The target was the phenylacetic acid degradation protein from Eubacteriales.

Target sequence: MYNDLKSAIEFFKNDKFAASTGVEILSVETGRAVCALEISQGHVNSDGFVQGGVIFTLADSAFAVAANLGTADDCCVVTTQSNINFLSPAASGRLVAEAVCVRDGHSVSVYKVTVSDETNNPIAFATFTGYKVKK

Starting minibinder: GYFEEAYERYAAVVRAYSSETGWTLLDINAFEVYFDDYDDDDDDDDYDDYYTEFYMTVILMSPDGNFVPILFNMNDVPVEDLYDYVDEEVNQ

Modelled complex:
Amino acid sequence: MYNDLKSAIEFFKNDKFAASTGVEILSVETGRAVCALEISQGHVNSDGFVQGGVIFTLADSAFAVAANLGTADDCCVVTTQSNINFLSPAASGRLVAEAVCVRDGHSVSVYKVTVSDETNNPIAFATFTGYKVKK
Amino acid sequence: GYFEEAYERYAAVVRAYSSETGWTLLDINAFEVYFDDYDDDDDDDDYDDYYTEFYMTVILMSPDGNFVPILFNMNDVPVEDLYDYVDEEVNQ
Repeated sequence: MYNDLKSAIEFFKNDKFAASTGVEILSVETGRAVCALEISQGHVNSDGFVQGGVIFTLADSAFAVAANLGTADDCCVVTTQSNINFLSPAASGRLVAEAVCVRDGHSVSVYKVTVSDETNNPIAFATFTGYKVKK
Repeated sequence: GYFEEAYERYAAVVRAYSSETGWTLLDINAFEVYFDDYDDDDDDDDYDDYYTEFYMTVILMSPDGNFVPILFNMNDVPVEDLYDYVDEEVNQ
């Protein structure tokens, strides 16, 4: 699928939802990825807070980037379970998601994702269980 | 069942930590993950090594309002060690 940051960025241009949301890939390595998002007016609800779905999309993207690194072209990792806790609201600035693999089995993996603001204040914390499937 | 009993034992320790230290317990969530361990040779002895790991997330807030999320695997943290494990995590 891809095996470094440059190829990951090129591959994920085809994820139109993540791209239209504004997700950027900052780094990827075995078991880890960092993505970021600049908050814009398209992200906020009528109270001026970032929609939870935007925060989840950022977290899901970081997971997907990390989990699919080095996978064969006829395989991909899909999410079978996720949980997210929204800790602090966000209204402006930059959000950063770091996905880290906590368990990697034959077909199944577990990741944690921390979403932070520019001052490293925790915005959200998520878990993802991935399952490798053949396309 | 076994998962619910494990949840209750682990949750009781986390609640005791919260009540004794003044950290506010905001959330406990737990989930099972089912792993398989296939032999690539796929031999006929049916060595399907399925096992389950139990994960718990805990969200604690300090008296000063700082959030600390904790994720652990119950297979790695026995319940008798959990109190000290949580204390180490929130004081990093």

All structures and binding effects described here were predicted by computation, not measured at the bench.

## Step 1

Per the model, N29L/I59M probably impaired recognition of the target. On the binder's first strand, Leu29 packed against target Asn83, which Asn29 had only grazed. On the second, Met59 kept isoleucine's contacts with target Asn85 and Leu87. Hydrogen bonds from binder Asp27 to target Asn85 and binder Tyr51 to target Arg103 disappeared, perhaps outweighing the added packing.

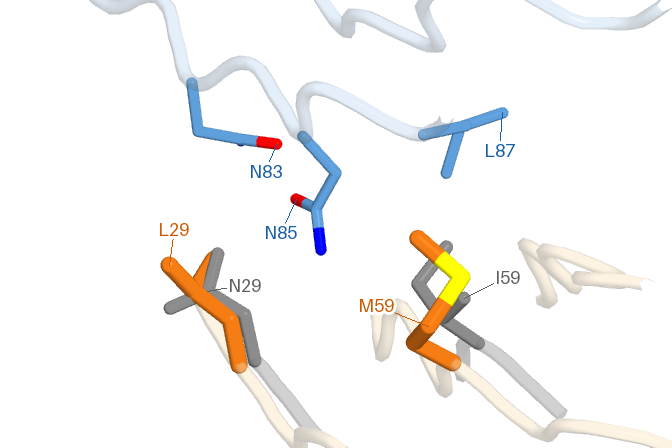
N29L/I59M is shown near target Asn83, Asn85 and Leu87, with old side chains gray, new ones orange and target residues blue. The close-ups each come from a single predicted structure, whose polar contacts are dashed; the text goes by what most predictions agree on, which may be fewer bonds.

## Step 2

As a result of F31I/Y55M, predicted affinity decreased. Binder Phe31, on the first strand, had lain against target Gln81 and Thr127; isoleucine reached only Gln81. On the second strand, Tyr55 had packed on target Val110, which methionine merely brushed. Both replacements were hydrophobic, suggesting that reach and shape mattered too.

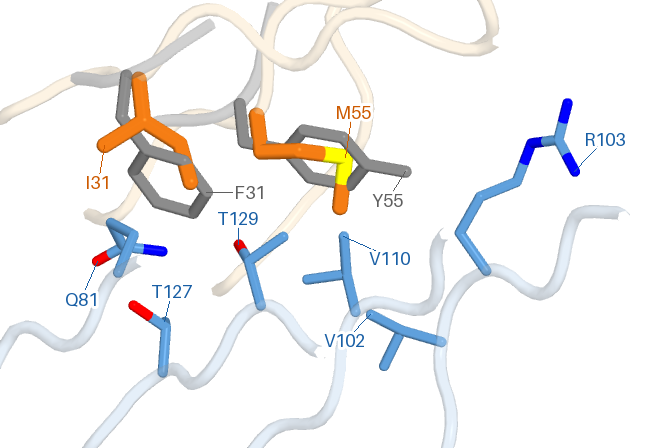
F31I/Y55M is shown near target Gln81, Val110 and Thr127.

## Step 3

The G1S/Y34V/D48L variant, modelled with the target, was seemingly a stronger binder and became the parent. Binder Ser1 made no lasting contact, and Val34, like tyrosine, only skimmed target Val108. Leu48, on the second strand, packed against target His106, where aspartate had contributed no contact. Binder Asp36 also gained hydrogen bonds to the backbone of target His106 and Ser107. A better grip on this loop may explain the gain, though no edit was isolated.

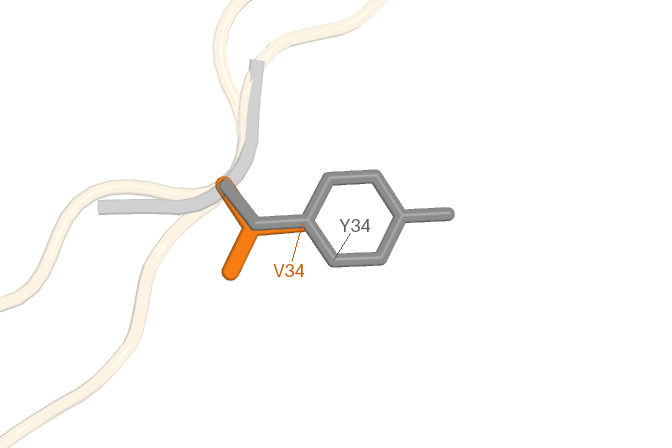
Y34V is shown, with no target residue close enough to draw.

## Step 4

With F31N/D36L/Y55R applied, predicted binding was sharply reduced, and no reliable complex emerged. The edits removed the binder rings that had met target Gln81, Thr127 and Val110, along with the carboxylate at the target's His106–Ser107 loop. Arg55 would also bring positive charge near target Arg103. Without a trustworthy structure, these remained possible causes only.

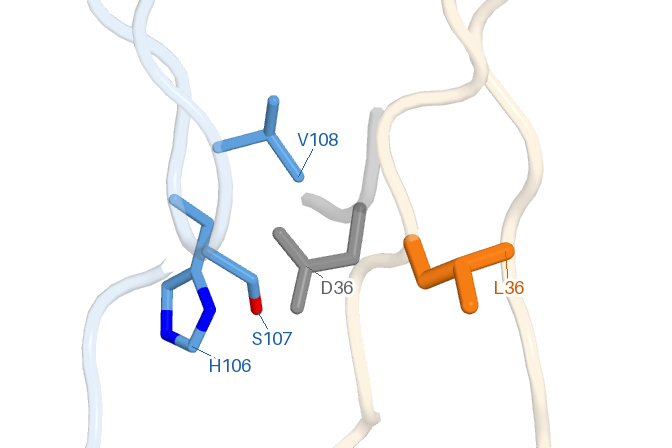
D36L is shown near target His106, Ser107 and Val108.

## Step 5

In the E32M/D36N/Y55F variant, the binder's modelled hold on the target was weaker. Binder Met32, like glutamate, scarcely reached target Gln81. Asn36 gave up aspartate's hydrogen bonds to the target loop, although binder Asp37 picked one up at His106. Binder Phe55 kept target Val110 and added Arg103. These mixed changes singled out no edit.

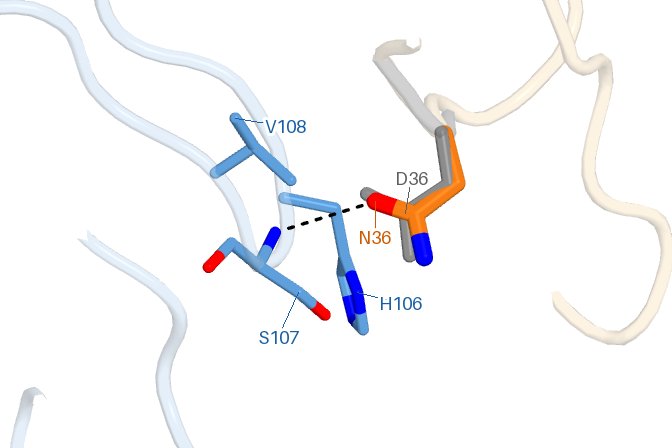
D36N is shown beside target His106, Ser107 and Val108.

## Step 6

Per the model, F31R/D36E/L71F probably left recognition intact, and the parent stayed. Binder Arg31 hydrogen-bonded to target Gln81, Thr127 and Thr129, so a long polar side chain apparently suited this polar patch too. Glu36 traded the loop's backbone for hydrogen bonds to target Ser107 and Tyr131. On the binder's third strand, Phe71 added target Val102 and Val110 to leucine's Phe125 and Thr127.

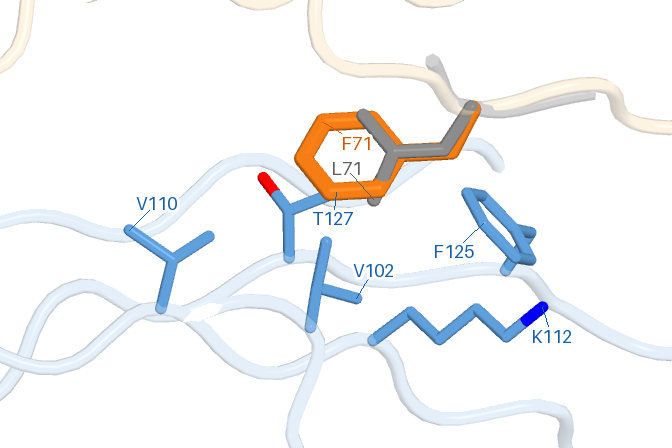
L71F is shown among target Val102, Val110, Phe125 and Thr127.

## Step 7

After Y51E/Y55F, computed affinity held, and the parent was retained. Binder Tyr51, on the second strand, had packed against and hydrogen-bonded to target Arg103; glutamate did neither. Binder Phe55 now leaned on that arginine and Asp37 formed a salt bridge with it, possibly compensating. The hydroxyl of binder Tyr55 looked dispensable.

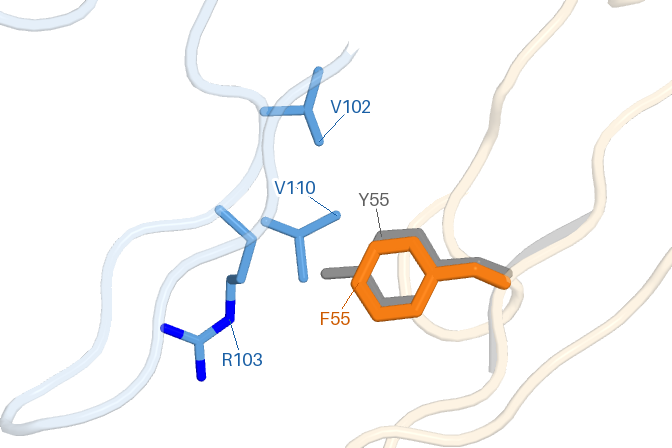
Y55F is shown beside target Val102, Arg103 and Val110.

## Step 8

The modelled D37E/D41E/D43E variant was seemingly no different as a binder and was not adopted. Binder position 37 still only grazed target His106, while loop positions 41 and 43 stayed out of contact. Lengthening these acids preserved their charge and found no new partner.

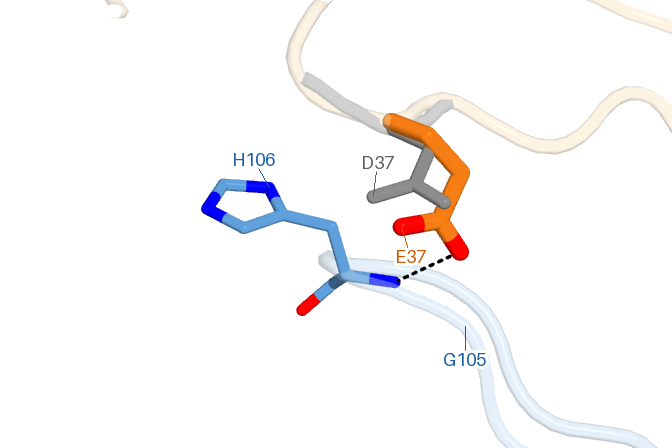
D37E is shown near target Gly105 and His106.

## Step 9

With V34E/Y38E applied, predicted binding was maintained, leaving the parent in place. Binder Glu34 remained marginal at target Val108, and Glu38 lost tyrosine's packing on target His106. Binder Glu32 gained a backbone hydrogen bond to target Gln81, while Asp36 lost one to His106. The ring at binder position 38 appeared nonessential.

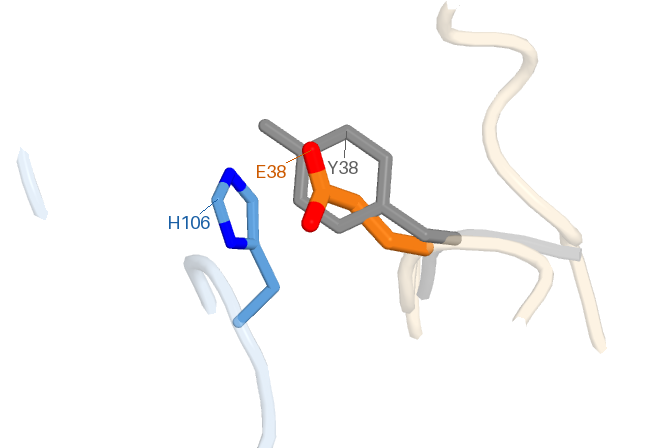
Y38E is shown near target His106.

## Step 10

In the D27S/L71Q variant, the predicted hold on the target was much weaker. Binder Ser27, shorter than aspartate, lost the hydrogen bond to target Asn85. Gln71 still met target Phe125 but no longer Thr127, and placed an amide in largely nonpolar surroundings. Either the lost bond or the cost of shielding that amide from water could have been responsible.

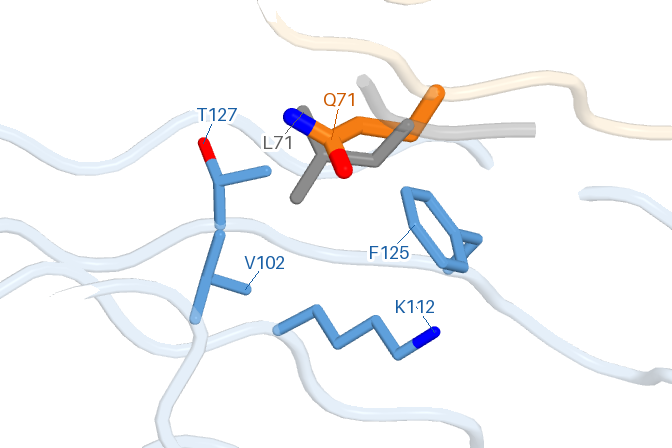
L71Q is shown among target Val102, Lys112, Phe125 and Thr127.

## Step 11

Per the model, I59L/F67Y probably impaired recognition. Binder Leu59 still packed on target Asn85 and Leu87, and Tyr67, on the third strand, still met Leu87. The contacts did not explain the decline, though leucine generally favors strands less than isoleucine does.

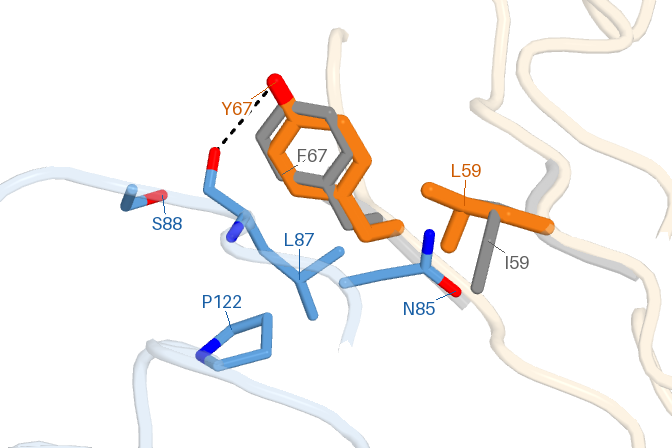
I59L/F67Y is shown around target Asn85, Leu87 and Pro122.

## Step 12

As a result of E53K/Y55R, predicted affinity fell steeply, and the binder found no dependable placement. Binder Glu53, on the second strand, had formed a salt bridge with target Arg103. Lysine reversed that charge, and Arg55 added another positive group in place of the ring on target Val110. Repulsion was a plausible cause, and Y55R had also featured in step 4.

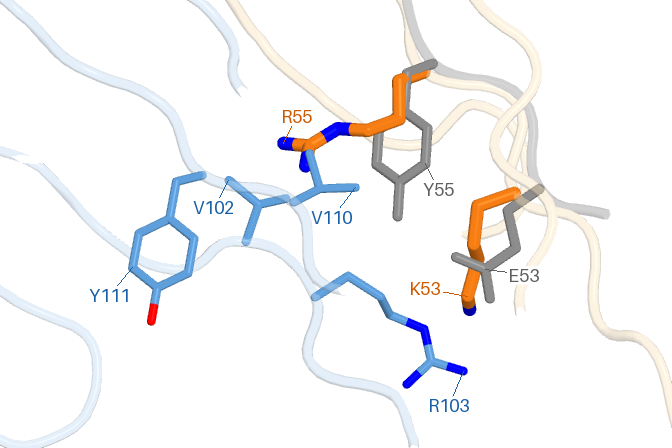
E53K/Y55R is laid onto the parent's pose, near target Val102, Arg103 and Val110.

## Step 13

The F31Y/F35H/D37N variant was seemingly a weaker binder in the model. Binder Tyr31 preserved the packing on target Gln81 and Thr127. His35, on the first strand, kept target Val108 but lost phenylalanine's contact with Arg103, and Asn37 drifted off target His106. Binder Asp36 also lost its hydrogen bonds to the loop's backbone, so the cost may have arisen at this end of the strand.

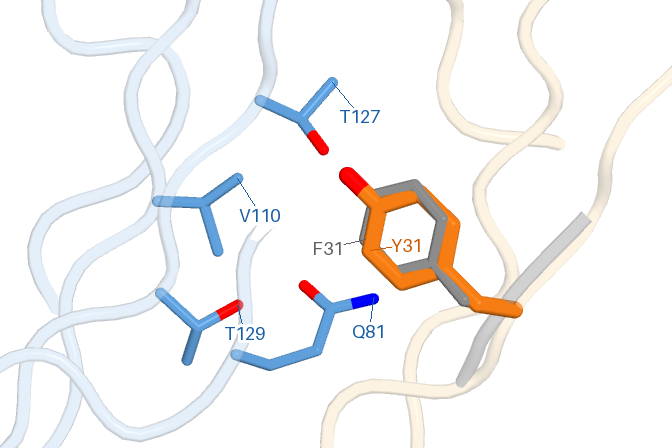
F31Y is shown near target Gln81, Thr127 and Thr129.

## Step 14

With Y38L/Y55W applied, computed binding was about the same, and the parent stood. Binder Leu38 took over tyrosine's packing on target His106. Trp55 spread across target Val102, Arg103 and Val110, while binder Ile59 slipped off target Leu87. The larger ring fitted without evident benefit.

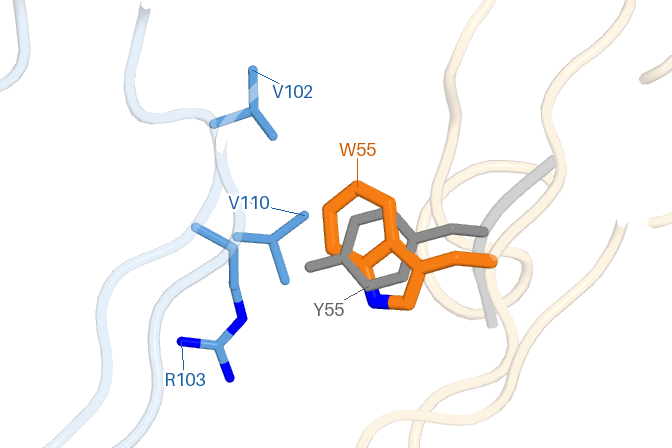
Y55W is shown against target Val102, Arg103 and Val110.

## Step 15

In the F35L/L48A/E53Y variant, the modelled hold was far weaker. Binder Leu35 still met target Arg103 and Val108, but Ala48 no longer reached target His106. Tyr53 replaced the salt bridge to target Arg103 with a neutral hydrogen bond, and binder Tyr51 let go of that arginine. As in step 12, a large drop accompanied the loss of binder Glu53, suggesting that its charge mattered.

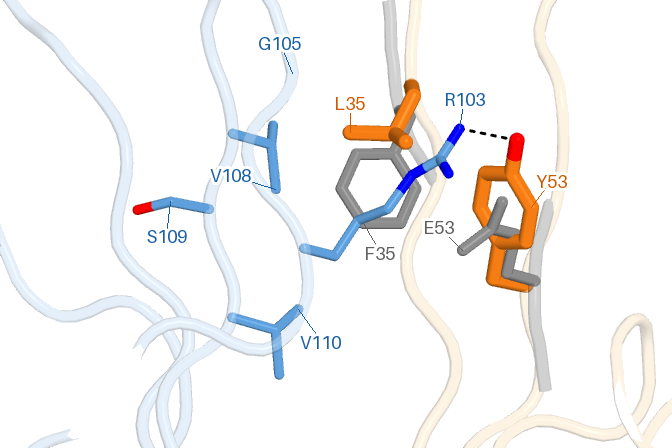
F35L/E53Y is shown near target Arg103, Val108 and Val110.

## Step 16

Per the model, D36N/T57V probably left recognition intact, so the parent was kept. On the binder's second strand, Val57 packed on target Phe125 as the similarly shaped threonine had. Asn36 again lost the hydrogen bonds to target His106 and Ser107. Those bonds therefore seemed expendable, and D36N alone was unlikely to explain step 5.

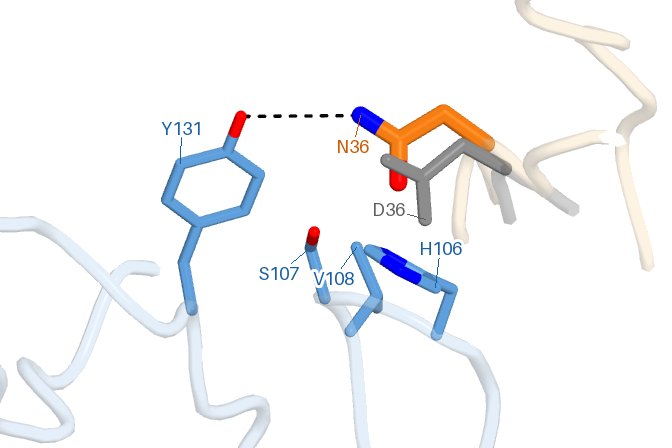
D36N is shown near target His106, Ser107 and Tyr131.

## Step 17

As a result of Y2E/F67I, predicted affinity increased, and this variant became the parent. Binder position 2, in the helix, made no lasting contact before or after. Ile67 packed on target Leu87 just as phenylalanine had. The contacts offered no explanation; isoleucine may have suited the strand or its leucine partner better, but Y2E could also have contributed.

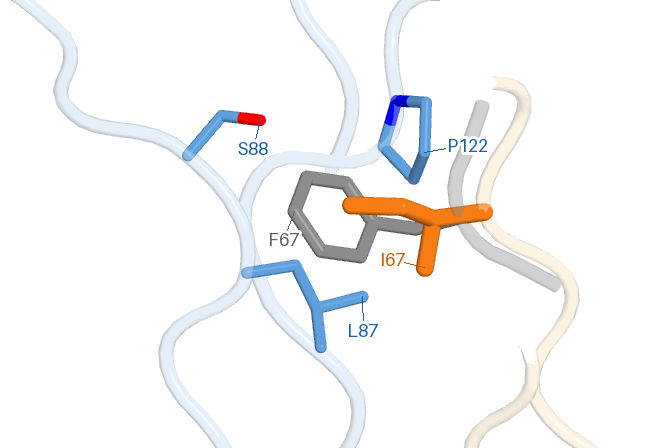
F67I is shown near target Leu87, Ser88 and Pro122.

## Step 18

The Y55F/D64E/D76E variant, modelled on the target, seemingly bound no differently and was set aside. Binder Phe55 once more touched both target Arg103 and Val110. In the binder's loops, Glu64 stayed clear of the target and Glu76 only brushed its Arg103. Both preserved the original negative charge.

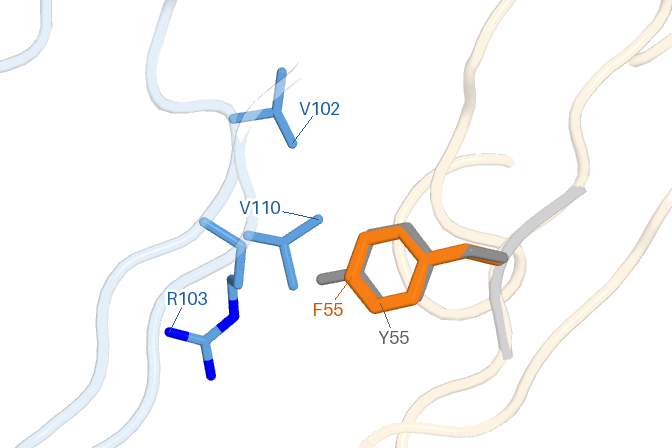
Y55F is shown next to target Val102, Arg103 and Val110.

## Step 19

With E32V/Y55E/I67V applied, predicted binding was reduced. Binder Val32 lost the backbone hydrogen bond to target Gln81, and Glu55 only skimmed target Val110, where tyrosine had packed. Val67 retained target Leu87. A new salt bridge from binder Asp76 to target Arg103 apparently could not offset the losses.

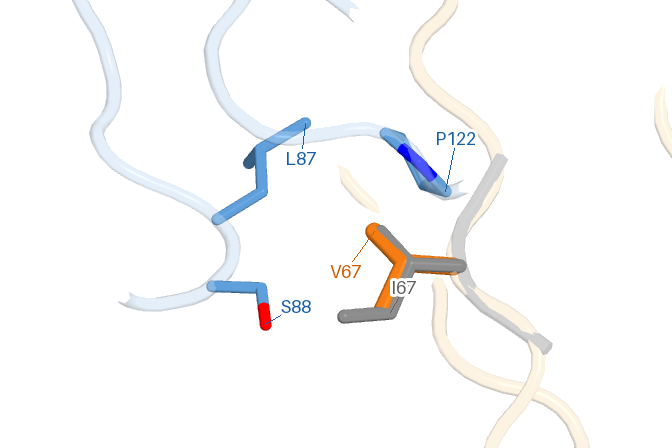
I67V is shown near target Leu87, Ser88 and Pro122.

## Final design

The best design came from step 17 and carried G1S/Y2E/Y34V/D48L/F67I. It was predicted to bind better than the start, with a confidently modelled interface.

Final sequence: SEFEEAYERYAAVVRAYSSETGWTLLDINAFEVVFDDYDDDDDDDDYLDYYTEFYMTVILMSPDGNIVPILFNMNDVPVEDLYDYVDEEVNQ

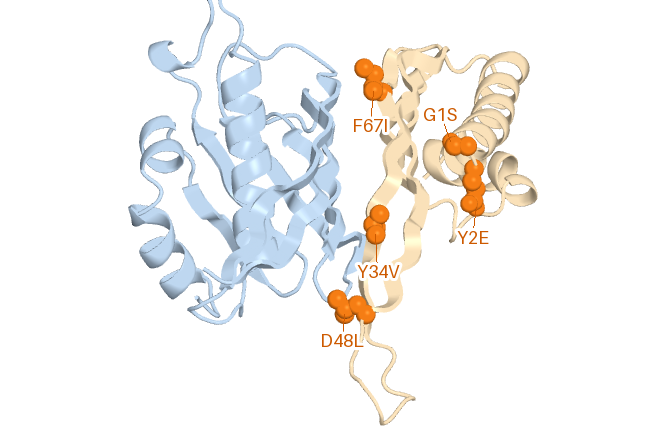
The final complex is shown with the target pale blue, the binder pale orange and side chains differing from the start as orange spheres.

## What the target wants

The predictions favored three binder strands laid across the target's sheet, although edits always came in groups, leaving individual roles inferred. Around target Arg103 and Val110, they favored glutamate at binder position 53, an aromatic ring at 55, valine at 33 and phenylalanine at 35. At target Asn85 and Leu87, they favored binder Asp27 for hydrogen bonding and isoleucines at 59 and 67 for packing. Target Phe125 was covered by binder Thr57, Pro69 and Leu71, with 71 accepting either leucine or phenylalanine.

Binder position 31 seemed to need reach to target Gln81 and Thr127, whether by phenylalanine or arginine. The target's His106–Ser107 loop tolerated changes at binder positions 36 and 38. Leu48 arrived with an improvement, but its His106 contact was not evident in the final model.

The predictions disfavored positive charge at binder positions 53 and 55, losing the acid at 53 or the ring at 55, and shortening Asp27 together with making position 71 polar. Extra contacts alone did not reliably improve predicted binding.